Minibinder designs against a BolA/IbaG family protein

A tyrosine on one helix marks the binding site of the target, a BolA/IbaG family iron-sulfur metabolism protein. The starting binder, 84 residues long, meets this surface mainly with a helix and several strands. All structures and outcomes here are computed rather than measured, so the effects on binding may be mistaken.

Target sequence: MNQEELQAFLSEKLPDCSIRVSSPDGYHFEAEVVGERFEGMNRVKRQQTVYAVVSHLLADNTVHALSLKVRTPGEL

Starting binder: MKMKKLEAVFQVDGDQVRFEVEFDSSGKAKLKTYDNDGNIISEHSRESLTDALQFVLDFFEEVSEDDDEKVEITMRLTDVDEDQ

The two are predicted to dock like this:
């Protein structure tokens, strides 16, 4: 799975969020997820929410490494 | 070959993410992430301990960005006696 495919997957699972995925080395992925749904959530809860969406991709090595930046539009 | 485990727990107001990094002298590591209920959110192999720790550090930086949010962080390193 490449960065464009991961971005499309996250966008499908989180349709109310703006998703940007980058992978400068093609091995470690960084995803920025921006959504109003995270308003009122602490940053730990935000991480849980997004990781749950991709947990099986991480478990089967479809995505080897992923770090998440989860924000609301007001925090940009 | 001796296994070690680093446990890192990040907690805010009863919401928790727990990382377990198991590694040995070969330098390879396995990262497991757990939710509030102890369910595995993710589990994946890492090429090195440094790579696994970078994942945890990136998480730490992200959750600590908001100065008004108190994040409790507990870290523990133990020997894992799996070669009994």
């Amino acid at each position: 799975m490449n960065q464009e495919e991961l971005q499309a997957f996250l966008s499908e699972k989180l349709p109310d969020c703006s998703i940007r995925v980058s992978s400068p080395d093609g091995y470690h992925f960084e995803a920025e997820v921006v959504g109003e749904r995270f308003e009122g959530m602490n940053r730990v809860k935000r991480q849980q929410t997004v990781y749950a969406v991709v947990s099986h991709l991480l478990a089967d090595n479809t995505v080897h490494a992923l770090s998440l930046k989860v924000r609301t539009p007001g925090e940009l | 070959m001796k296994m070690k485990k680093l446990e890192a727990v990040f907690q805010v107001d009863g919401d928790q993410v727990r990382f377990e990094v198991e590694f040995d002298s070969s330098g390879k590591a396995k990262l497991k992430t757990y939710d509030n209920d102890g369910n595995i959110i993710s589990e994946h192999s890492r090429e090195s301990l440094t790579d696994a720790l970078q994942f945890v550090l990136d998480f730490f930086e992200e959750v600590s960005e908001d100065d008004d949010e108190k994040v409790e962080i507990t870290m523990r390193l133990t020997d894992v006696d799996e070669d009994q």

That tyrosine, Y51, lies against binder I41. The site also includes target N42, R43, V44, K45 and Q48, the nonpolar L58, and a strand carrying K69 and R71. Each design makes one swap in the working design, the best binder so far, and is compared with it.

1. Once D to W is made at position 15, the binder is predicted to grip the target more loosely. On binder strand 2, D15 hydrogen-bonds to target N42 and rests against N42 and K45. The tryptophan variant cannot be placed reliably, so its contacts are unknown, but a bulky ring probably suits this polar spot less well than a small acid. D15 stays.

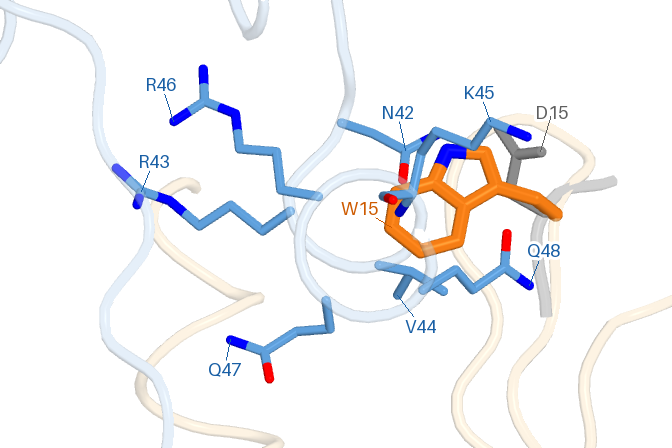
D to W at position 15, overlaid on the earlier pose near target N42, K45 and Q48, with the old side chain gray, the new one orange and target residues blue. The close-ups each come from a single predicted structure, whose polar contacts are dashed; some don't hold up in repeat predictions, and the text doesn't count them.

2. E to R at position 62: no real change in predicted binding. On binder helix 1, E62 touches target K69, hydrogen-bonds to the V70 backbone and forms a salt bridge with R71. Arginine instead pairs with target E30, bonds to S67 and touches L68 and K69, bringing like charges together at K69. The gains and losses may cancel, and E62 is kept.

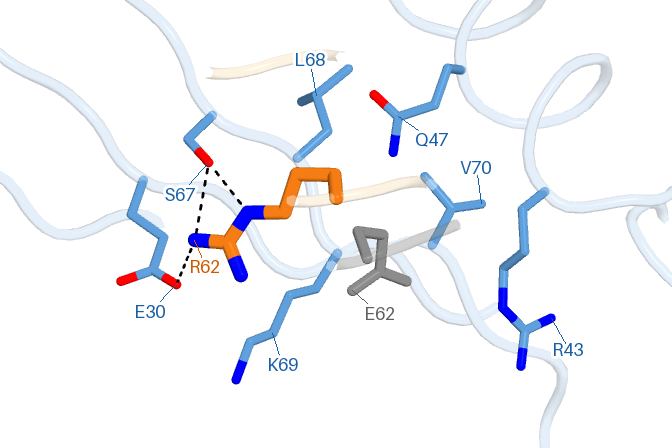
E to R at position 62, with target E30, S67, L68, K69 and V70.

3. For D to Y at position 15, the prediction is a setback. As with tryptophan, no dependable placement emerges to compare with the aspartate's contacts at target N42 and K45. Tyrosine can hydrogen-bond, so the result suggests that size or negative charge also matters here. D15 remains.

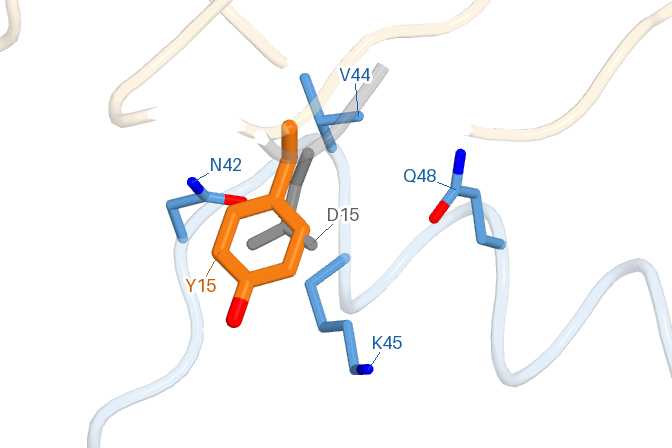
D to Y at position 15, with target N42, V44, K45 and Q48.

4. With I to V at position 41, the modelled binder seems to bind about as strongly as the working design. This strand 4 residue keeps its backbone hydrogen bond to target S55, but the shorter side chain no longer reaches Y51. Hydrogen bonds from binder N36 and E62 also disappear, apparently at little cost. I41 is retained.

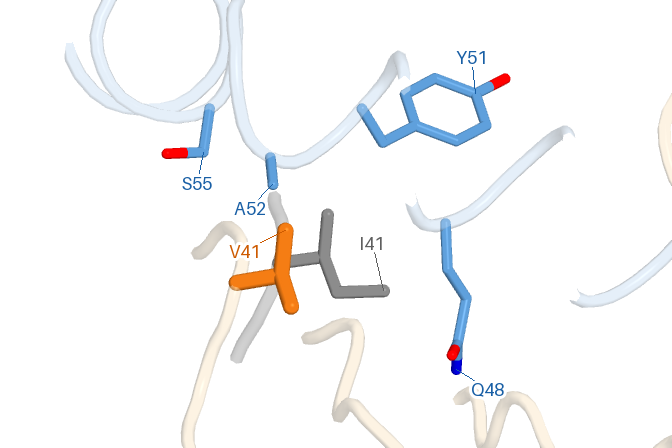
I to V at position 41, with target Q48, Y51, A52 and S55.

5. With H to N in place at position 44, the binder is expected to bind much as before. On strand 4, histidine lies against target L58, whereas asparagine touches A59. Elsewhere, binder D51 gains a hydrogen bond to target H64 while binder F55 and V63 lose some packing. The exchange looks roughly even, and the swap is set aside.

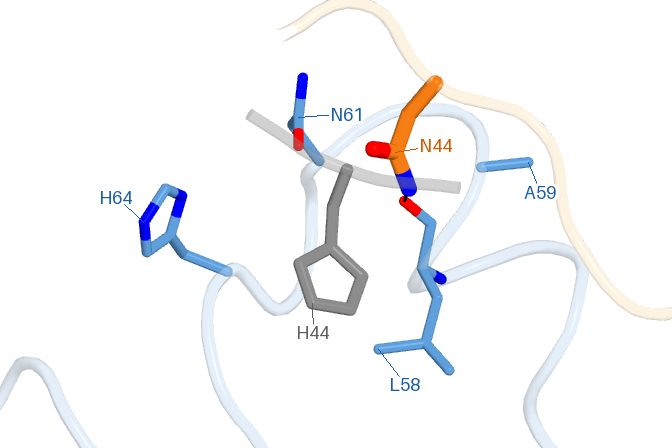
H to N at position 44, with target L58, A59, N61 and H64.

6. For H to F at position 44, predicted affinity comes out ahead of the working design. Phenylalanine covers both target L58 and A59, where histidine meets only L58, and a nonpolar ring plausibly suits these nonpolar side chains better. Binder R46 also gains hydrogen bonds to the backbone of target L58 and V63, which may contribute, although binder N36 and E62 lose hydrogen bonds. F44 joins the working design.

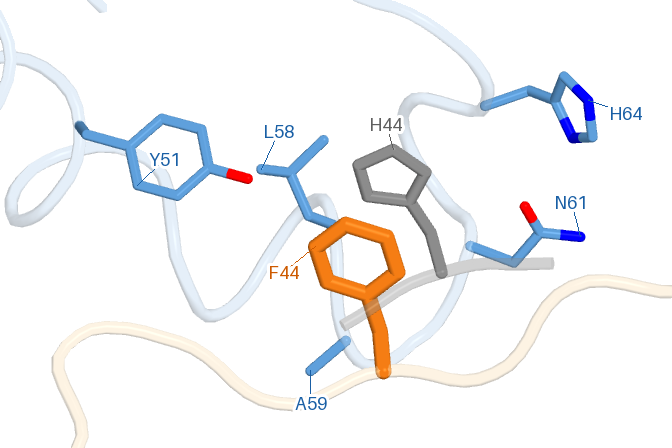
H to F at position 44, with target Y51, L58, A59 and H64.

7. Once V to A is made at position 12, the binder is predicted to grip the target more tightly. On strand 1, alanine keeps valine's packing against target N42 and V44 and adds a backbone hydrogen bond to N42. The smaller side chain may let the main chain approach closely enough to form that bond. A12 is carried forward.

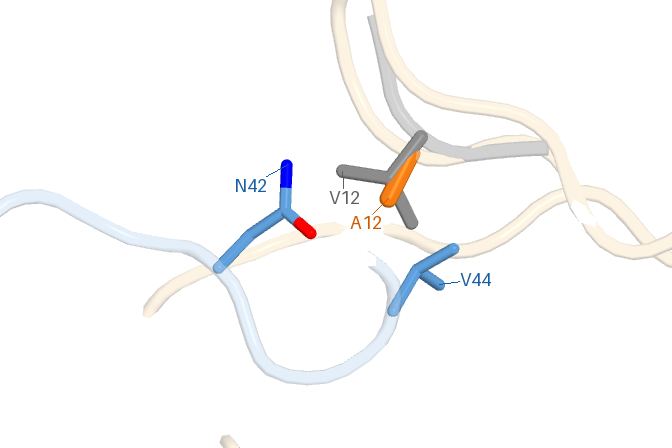
V to A at position 12, with target N42 and V44.

8. D to M at position 79: essentially no change in computed binding. Neither residue makes lasting contact with the target from this spot on strand 5, which probably explains why trading a charge for a nonpolar chain matters so little. D79 stays.

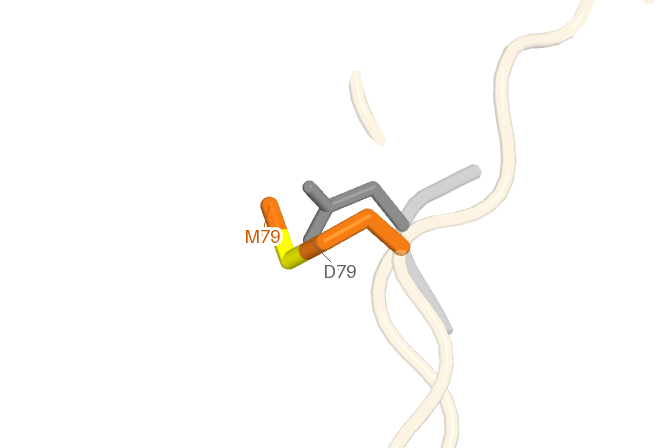
D to M at position 79, with no target residue near enough to draw.

9. For E to L at position 65, the prediction is a neutral change. On helix 1, E65 forms salt bridges with target R43 and R71, while leucine only grazes R43. These charge pairs may add little net stability, as is common when water competes for them. E65 is kept.

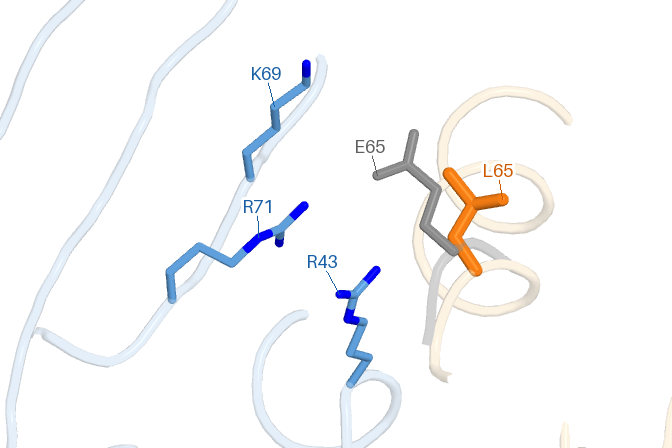
E to L at position 65, with target R43, K69 and R71.

10. With R to F at position 46, the modelled binder seems to bind less strongly. From strand 4, R46 hydrogen-bonds to the backbone of target L58, V63 and H64 and leans on H64. Phenylalanine touches target A65 instead, and its ring cannot donate those bonds. Their loss likely outweighs gains elsewhere, including a salt bridge from binder D15 to target K45. R46 remains.

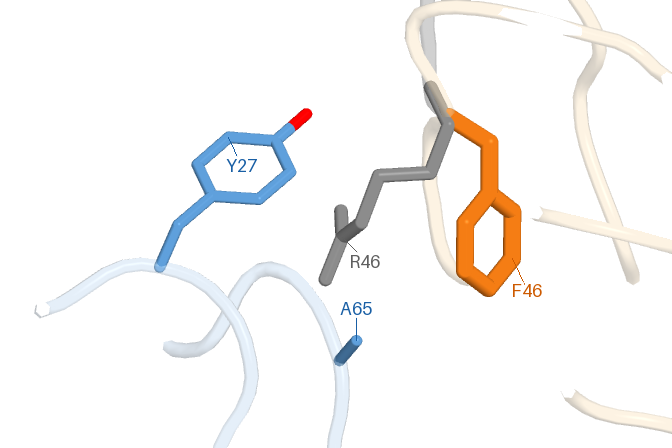
R to F at position 46, with the old binder overlaid on the new pose beside target Y27 and A65.

11. With F to W in place at position 55, the binder is expected to bind more loosely. On helix 1, F55 sits against target Y51, L58 and A65. Tryptophan keeps these and adds H64 and L66, while binder F44 loses target A59. The wider contact does not explain the decline, though the larger ring may crowd its neighbours. F55 is retained.

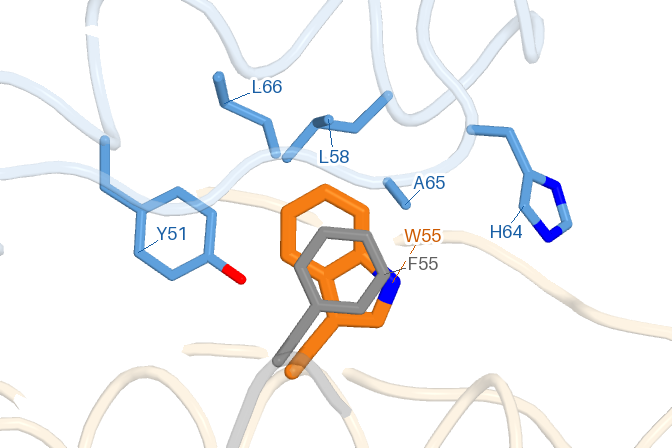
F to W at position 55, with target Y51, L58, H64, A65 and L66.

12. For T to M at position 33, computed affinity comes out ahead. Threonine on strand 3 has no persistent contact with the target, but methionine reaches target Y51. Its long, flexible, sulfur-containing chain suits an aromatic ring, which probably more than repays the contacts lost by binder D15, F55 and E65. M33 joins F44 and A12 in the working design.

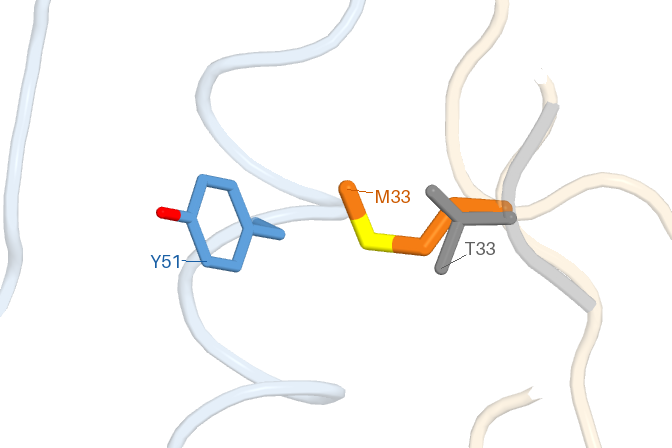
T to M at position 33, with target Y51.

13. Once V to I is made at position 17, the binder is predicted to hold the target more loosely. Both side chains lie against target V44 and Q48 from strand 2. Binder D15 and E65 gain contacts, but binder E62 leaves target Q47 and binder V63 leaves target V44. The extra methyl group may disturb an already snug fit. V17 stays.

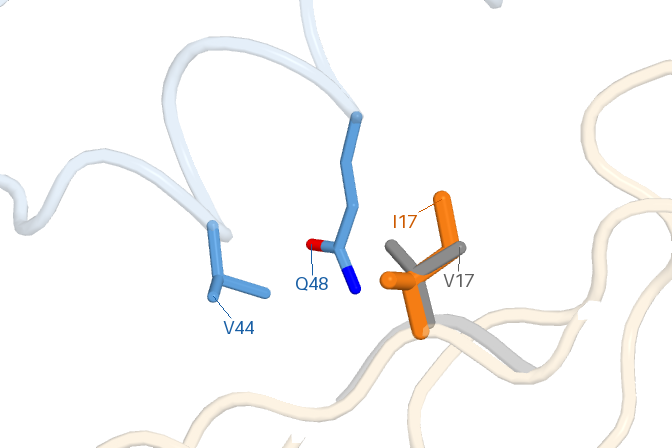
V to I at position 17, with target V44 and Q48.

14. E to R at position 43: no appreciable change in predicted binding. Either side chain on strand 4 merely brushes target A59, so the reversed charge presumably has little to act on. The working design keeps E43.

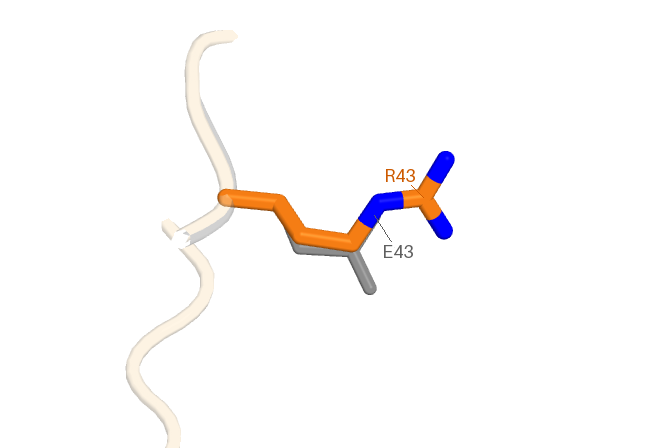
E to R at position 43, with no target residue close enough to show.

15. For E to A at position 65, the computed result is neutral. In the working design, E65 now forms a salt bridge only with target R43, which alanine hardly reaches. Together with the leucine variant, this suggests that neither charge nor length matters much here. E65 remains.

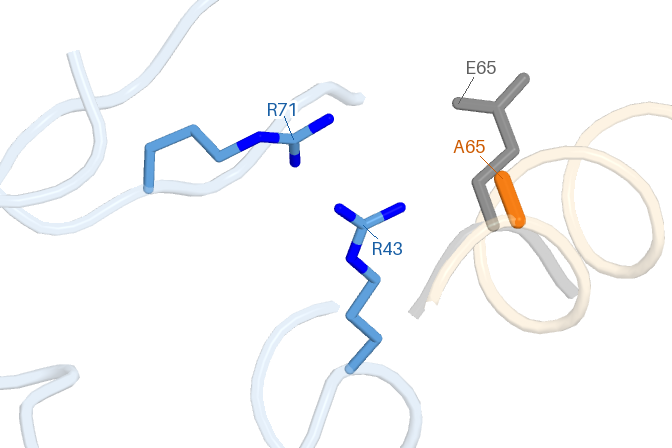
E to A at position 65, with target R43 and R71.

16. With R to T at position 46, the modelled binder seems to bind far less strongly. Threonine makes no stable contact with the target, giving up arginine's hydrogen bonds to the backbone of target L58, V63 and H64. Both an aromatic ring and a short polar side chain fall behind, so the position appears to need reach and hydrogen-bond donors together. R46 is kept.

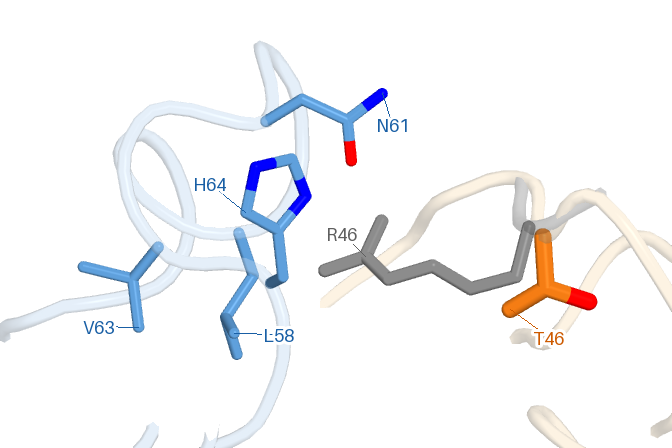
R to T at position 46, with target L58, N61, V63 and H64.

17. With F to W at position 55, now alongside M33, the binder is expected to bind far more loosely. Here phenylalanine touches only target L58, while tryptophan also meets Y51, H64, A65 and L66. Binder D51 loses its hydrogen bond to target H64, and binder E62 its packing against target R43. Competition with M33 for room at target Y51 could explain the larger penalty this time. F55 stays.

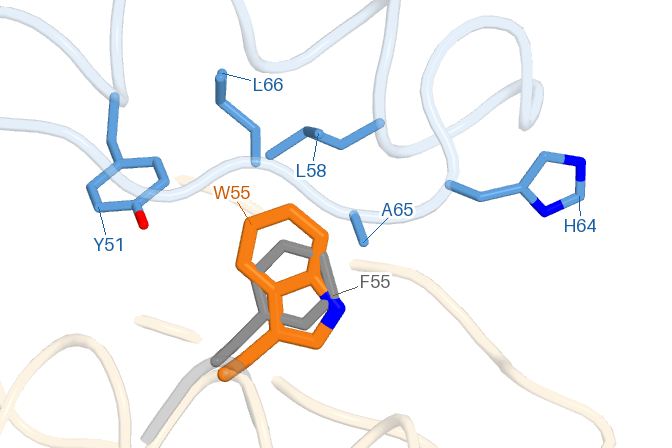
F to W at position 55 in the M33 binder, with target Y51, L58, H64, A65 and L66.

The best overall is design 12, which combines H to F at position 44, V to A at position 12 and T to M at position 33. It is predicted to bind far better than the starting binder, and its interface is modelled with confidence.

Final binder: MKMKKLEAVFQADGDQVRFEVEFDSSGKAKLKMYDNDGNIISEFSRESLTDALQFVLDFFEEVSEDDDEKVEITMRLTDVDEDQ

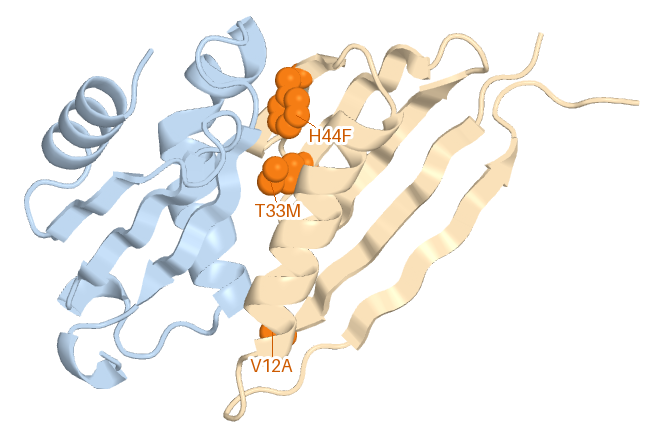
The whole final complex, with the target pale blue, the binder pale orange and side chains that differ from the start as orange spheres.

Against this target, the predictions favor well-fitted nonpolar side chains around target Y51 and L58: methionine at binder position 33 for the tyrosine, and phenylalanine at 44 and 55 for the leucine. They strongly favor arginine at binder position 46, which reaches the target backbone at L58, V63 and H64. Around target N42, V44, K45 and Q48, they favor compact binder residues, namely alanine at 12, aspartate at 15 and valine at 17.

Binder positions 41, 43, 62, 65 and 79 tolerate the swaps tried, without predicted gain. The predictions argue against large aromatics at 15, isoleucine at 17, phenylalanine or threonine at 46, and tryptophan at 55, where touching more of the target comes with weaker modelled binding.